Researcher: The target is a YkgJ family cysteine cluster protein from Caldithrix abyssi: MADDFPIIEKTFAFRCTQCADCCTGDQTVFLNLFDLYKMAQYLQLNHTALLFSKKIVALKKDTQNDVYRPVIRFKSRPFKFCPFLINEWGENGKITGWCRLHPRHKPLVCSLAPVGVRFDAAEDSLQFLLVPPTDRCPGLKEAPVQILEEYLAPYQQEIAFQNLFFKVLECVKSNGWSAAQFQHNLYAFSLQKPFAETLEDILRVHCGTDRIS

The starting design is a 75-residue minibinder: MFLEKMARAVEENPDVEEAKEELKRIAKEIVEFYRDNEEDEEVSYDKNDMLKIIQLFIETGDKELFLKLVRKFEE

Here is the predicted structure of the unmutated complex.
Amino acid sequence: MADDFPIIEKTFAFRCTQCADCCTGDQTVFLNLFDLYKMAQYLQLNHTALLFSKKIVALKKDTQNDVYRPVIRFKSRPFKFCPFLINEWGENGKITGWCRLHPRHKPLVCSLAPVGVRFDAAEDSLQFLLVPPTDRCPGLKEAPVQILEEYLAPYQQEIAFQNLFFKVLECVKSNGWSAAQFQHNLYAFSLQKPFAETLEDILRVHCGTDRIS
Amino acid sequence: MFLEKMARAVEENPDVEEAKEELKRIAKEIVEFYRDNEEDEEVSYDKNDMLKIIQLFIETGDKELFLKLVRKFEE
Repeated sequence: MADDFPIIEKTFAFRCTQCADCCTGDQTVFLNLFDLYKMAQYLQLNHTALLFSKKIVALKKDTQNDVYRPVIRFKSRPFKFCPFLINEWGENGKITGWCRLHPRHKPLVCSLAPVGVRFDAAEDSLQFLLVPPTDRCPGLKEAPVQILEEYLAPYQQEIAFQNLFFKVLECVKSNGWSAAQFQHNLYAFSLQKPFAETLEDILRVHCGTDRIS
Repeated sequence: MFLEKMARAVEENPDVEEAKEELKRIAKEIVEFYRDNEEDEEVSYDKNDMLKIIQLFIETGDKELFLKLVRKFEE
């Protein structure tokens, strides 16, 4: 059972302790199209293709859906770290980590942690799951109560953008595209126009209109 | 420079607790030295690695692992 995580109905307990564990090691941080836009914007790049050529982002095959999705490329020397992680030395003699992308350019999955978002095809709706960022995340222990609706409220537009990205993936998964074709066709776009217009163009091109065929 | 200092802290202090205290001082020096260059990707990785190596020693007291990680970082 791939998704044994409990469904969040109204509340959950969580507070990040900034231990940096979820930004360290063999982590997979999947990105959506808007995450690429935000990351490129932070880095003052005019095109998301540069995220790939600068080796900040890589592609990973999502074998469940037979598509390639962008991920943050963690660099190793001798430890793997997210390229945006900054470790500091705390008063308790332990690392305190923070993200350079915080708060406005952070990937959605990182901003919503520990809340996972899943599309429920049977209900045509979103499910919200409690997904520990790491097996022993200290932020889940004896933590204050969060109200899900309030926790998600700042991110409703980004969640909507992610849902449209998943629609695009559904439209193209049968095309038999290589990793390079996914990168070129979906993940390489200009920042010269508003992201919403780019997303509309991507939807139009790849999810089509019945009238053109 | 900091890697040599870290190695000496462990090698010159046979008592694990004394080595931990010296490494805590070195961790503060690392943070101070790199404070104004955190935006540089290579600087951030170097600082992140050194602090993690120190933290692992403070948690484990494992001198062999510590020195192995210091050598690997130099490669």

Where do they meet?

Modeller: The binder's third helix lies across target strands bearing N87, W89 and I95, and a target loop bearing P78, F79 and F81. All structures and binding outcomes here are computed, not measured. Each variant is compared with the parent sequence, the best design so far, which only an improvement replaces.

Researcher: Would you keep the E75Q variant or drop it?

Modeller: Either way; predicted binding doesn't shift, so the parent sequence stays. Neither glutamate nor glutamine at the binder's tip makes lasting contact with the target.

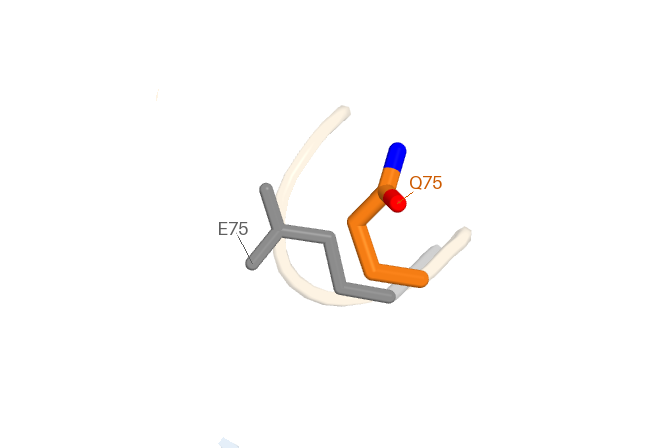
E75Q, old side chain gray and new orange, with no target residue (blue in other close-ups) near enough to draw. Here and below, any dashes link polar atoms that lie close in one sampled model; the text follows the consensus of the predictions, so the two can differ.

Researcher: Is F73L better, worse or a tie?

Modeller: A predicted tie. The phenylalanine, in helix 4, rests against target P78, while the smaller leucine only grazes it, apparently at little cost.

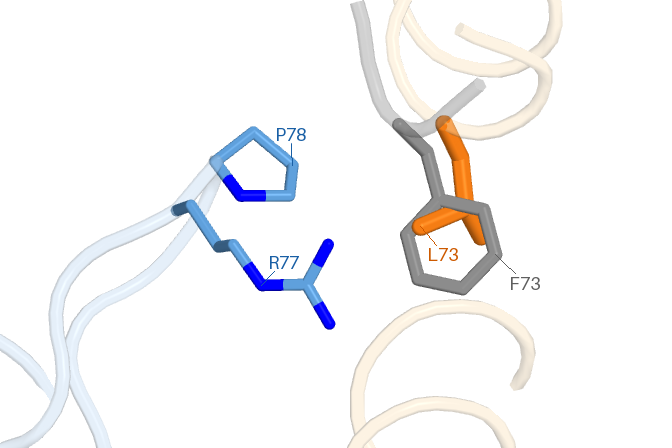
F73L beside target R77 and P78.

Researcher: With E39D, D49N and F73L together, does binding go down?

Modeller: No, it is predicted to stay level. In helix 3, N49 adds hydrogen bonds to the target backbone at R77 and F79, while the other edited positions keep their contacts. Binder Q55 loses its bond to target I95, and binder Y45 leaves target P83, so gains and losses may cancel.

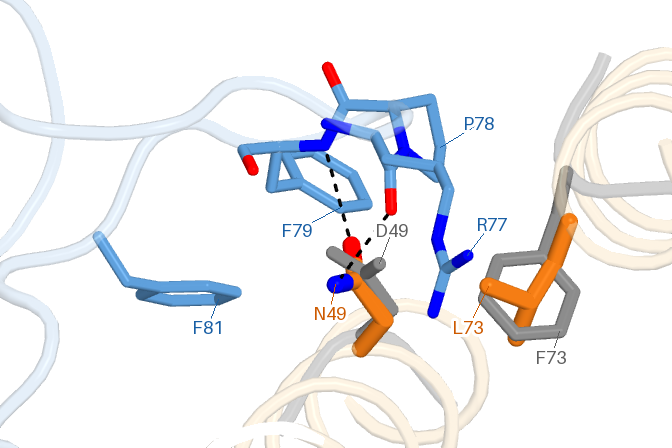
D49N and F73L with target R77, P78, F79 and F81.

Researcher: Does K24E disrupt association with the target?

Modeller: No, modelled association is unaffected. The helix 2 lysine only brushes target W89, whereas glutamate lies against it and accepts a hydrogen bond. An added bond need not bring an improvement.

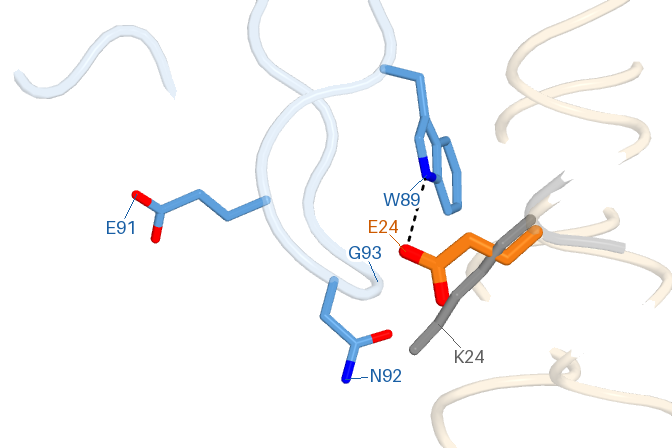
K24E near target W89, E91, N92 and G93.

Researcher: Keep or drop the variant with V31I, L51M and F73K?

Modeller: Drop it; predicted binding suffers. In the parent sequence, V31 and L51 both touch target E88 and W89, and F73 meets target P78. Reshaping these hydrophobic contacts may spoil the fit, but the variant cannot be placed reliably, and no single edit can be blamed.

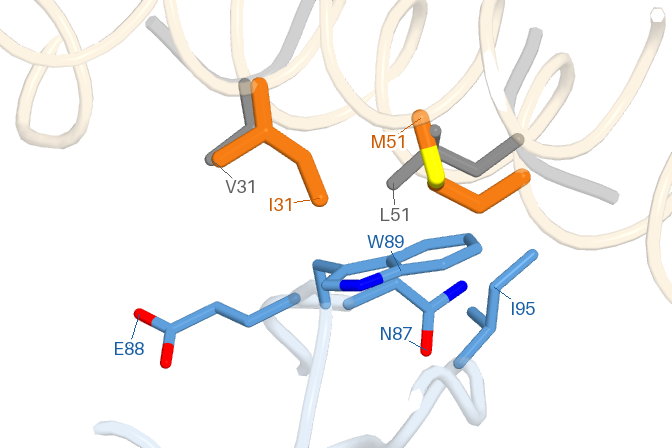
L51M and V31I with target N87, E88, W89 and I95.

Researcher: How would you tag A27F: better, worse or tie?

Modeller: Far worse, by prediction. This helix 2 alanine sits directly against target W89. With phenylalanine, no dependable arrangement emerges, plausibly because the ring has no room.

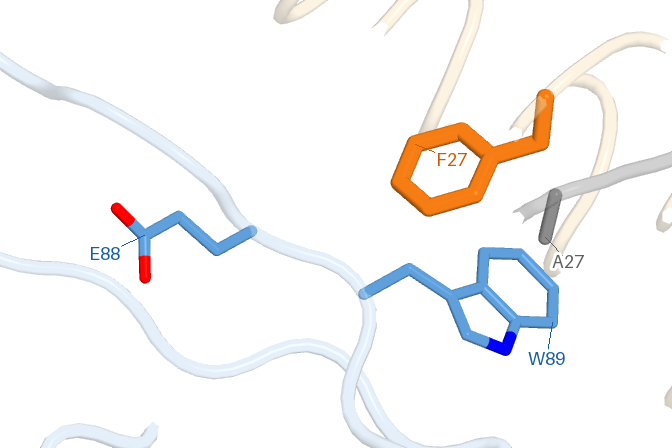
A27F beside target E88 and W89.

Researcher: Does binding fall after F66A?

Modeller: No, predicted binding rises, and this becomes the parent sequence. Neither residue at this helix 4 position steadily touches the target, and binder Q55 loses its bond to target I95, so the contacts don't explain the gain.

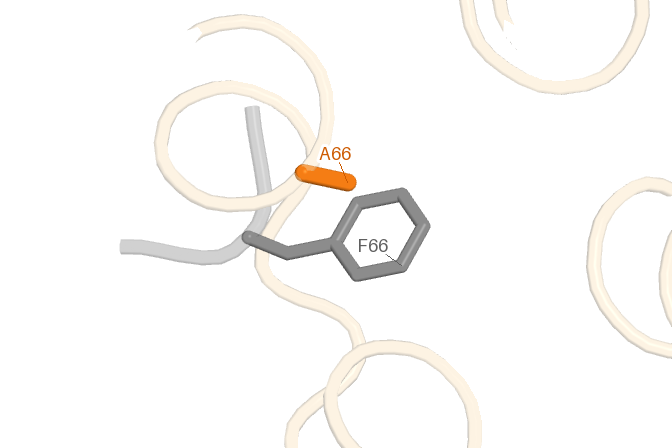
F66A, with no target residue close enough to draw.

Researcher: Do E38Y, D49S and K72E disrupt association?

Modeller: No, they promote it in the prediction, and all are carried forward. In a binder loop, E38 hardly reaches target R100, whereas Y38 lies against target I86 and W98, hydrophobic partners suited to its ring. S49 keeps contact with target F79 but gives up the aspartate's other contacts, including a salt bridge to target K75, which binder E42 now makes. E72 settles against target P78, and binder Y45 gains a hydrogen bond to the backbone of target R77. The credit belongs to the set.

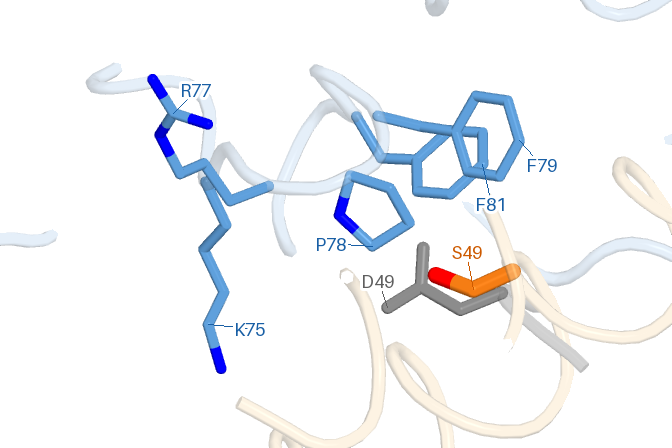
D49S with target K75, R77, P78, F79 and F81.

Researcher: Would you keep or drop F73L on this parent sequence?

Modeller: Keep it; predicted binding improves. Both side chains rest on target P78, and binder Y38 gains contact with target R100. Since the same edit ties in the starting design, its value seems to depend on the surrounding sequence.

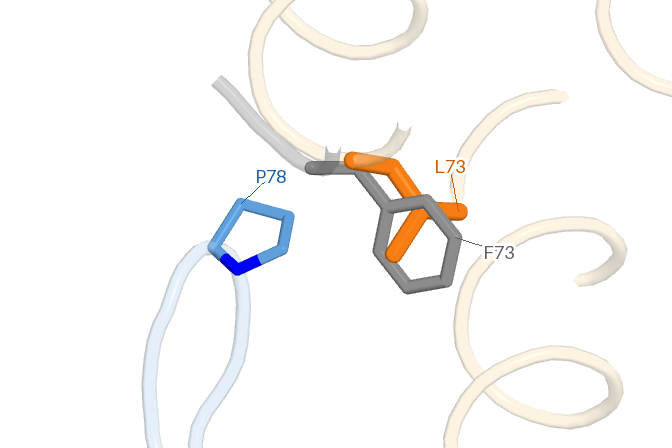
F73L against target P78.

Researcher: Better, worse or tie for E39L, L51K and L73F?

Modeller: Far worse in the prediction, with no trustworthy placement. E39 scarcely meets target R100, but L51 nestles among target N87, E88, W89 and I95, where burying a lysine's charge could be costly. L73F also undoes the previous gain, so the cause isn't isolated.

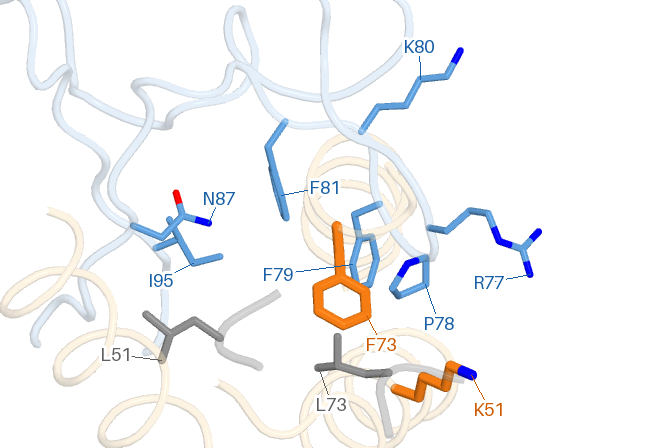
L51K and L73F laid onto the earlier pose, near target P78, F79, N87 and I95.

Researcher: After K24D, S44V, I58K and E74A, does binding weaken?

Modeller: No, it is expected to strengthen, and these edits join the parent sequence. D24 hydrogen-bonds to target W89 and V44 presses on target I86, both replacing glancing contacts. In helix 3, K58 preserves the isoleucine's contact with target W89 and adds a hydrogen bond to the backbone of target G93, as suits a long chain with a polar tip. Position 74 has no lasting contact either way, and binder Q55 regains its bond to target I95. Which edit matters most is unresolved.

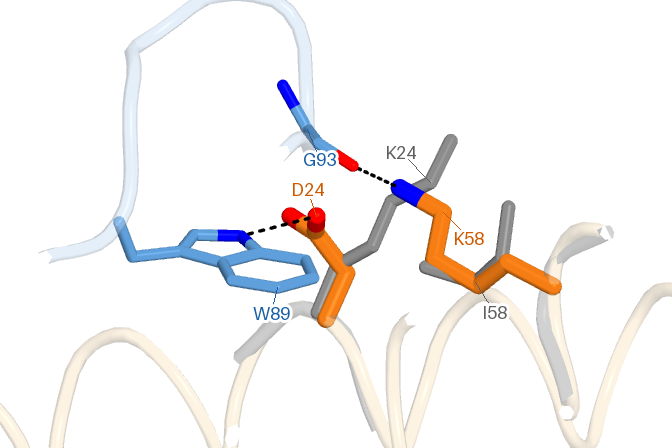
I58K and K24D with target W89 and G93.

Researcher: Is association disrupted by K28I, N48E, S49V and K58Q?

Modeller: Yes, severely, by prediction, leaving no clear binding arrangement. In the parent sequence, K28 skims target W89, S49 touches target F79, and K58 bonds to target G93. N48, in helix 3, hydrogen-bonds to the target backbone at L85 and N87. Glutamate cannot donate hydrogen bonds as that amide can, which is one possible cause.

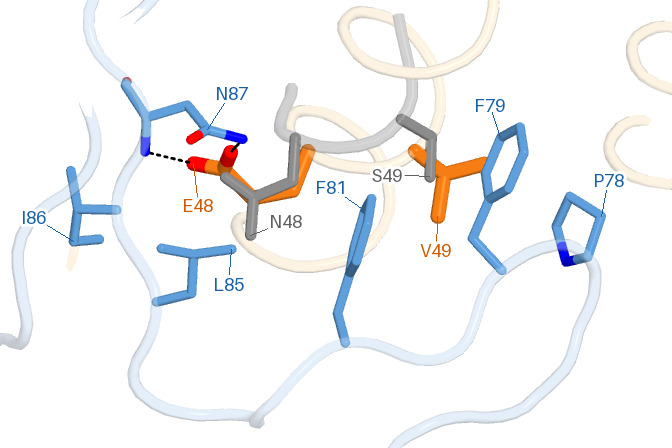
N48E and S49V near target F79, F81, L85 and N87.

Researcher: Keep A27R or drop it?

Modeller: Drop it; predicted binding suffers badly. Arginine loses the alanine's contact with target W89, the binder shifts, and binder D24 and V31 let go of that tryptophan too. Again, the side chain seems too large.

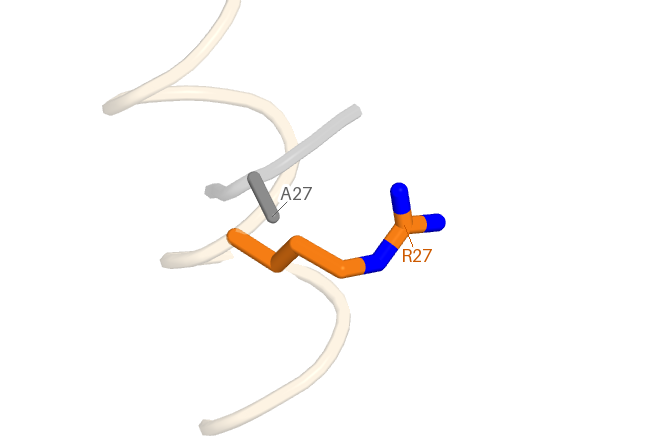
A27R, with the old binder laid onto the new pose and no target residue near enough to draw.

Researcher: Which tag fits Y38A, Y45V and N48L: better, worse or tie?

Modeller: Worse, by a wide predicted margin, and the binder's position becomes uncertain. The edits remove Y38's ring from target I86 and W98, Y45's ring from the target loop around F79, and N48's amide from the target backbone. Any of these losses could matter.

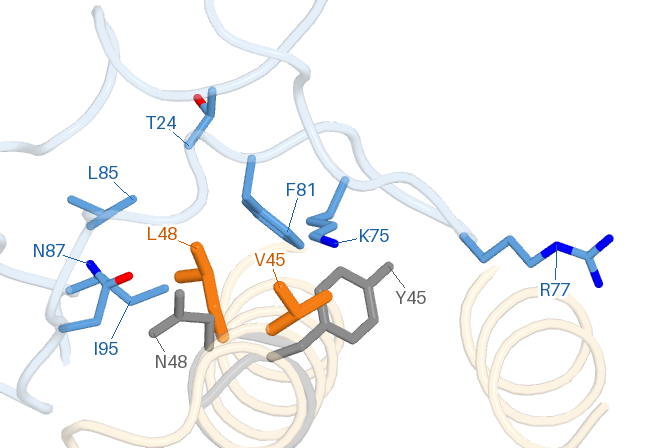
N48L and Y45V near target R77, F81, L85 and N87.

Researcher: Does binding go down with A27L?

Modeller: Yes, predicted binding goes down. Leucine still touches target W89, but binder D24 and V31 lose their hold on it, suggesting that the extra bulk wedges them away. A new hydrogen bond from binder Y38 to target E88 doesn't compensate.

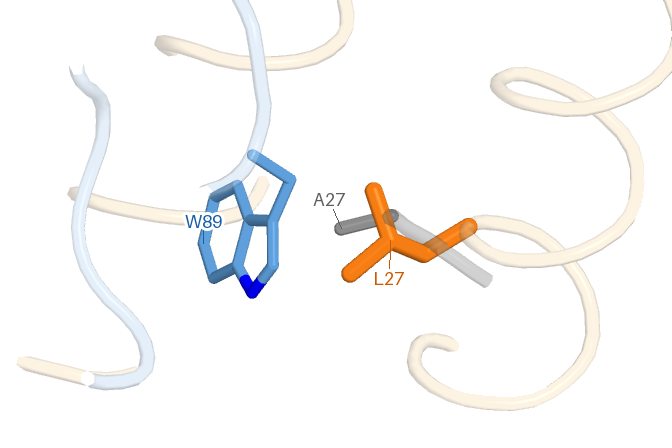
A27L against target W89.

Researcher: Which design is best overall?

Modeller: The one carrying K24D, E38Y, S44V, D49S, I58K, F66A, K72E and F73L, predicted to bind far better than the start, with a confidently modelled interface: MFLEKMARAVEENPDVEEAKEELDRIAKEIVEFYRDNYEDEEVVYDKNSMLKIIQLFKETGDKELALKLVRELAE

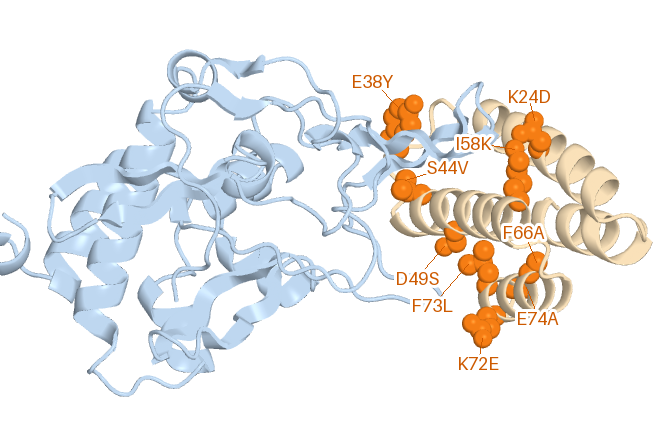
The final complex, target pale blue and binder pale orange, with side chains that differ from the start as orange spheres.

Researcher: What does this target want from a binder?

Modeller: The predictions favor a close fit around target W89: a small alanine at binder position 27, hydrophobic V31, L51 and I54, and hydrogen-bonding D24 and K58. They favor polar groups that reach the target backbone, as binder Y45, K47, N48 and Q55 do. Nonpolar surfaces cover the rest: binder Y38 and V44 on target I86, binder I53, L56 and L69 on target F79, and binder L73 on target P78.

The clearest thing to avoid is bulk at binder position 27. Charge at 51, replacing the amide at 48, and removing the rings at 38 and 45 also look unfavorable, though that evidence comes only from combined edits.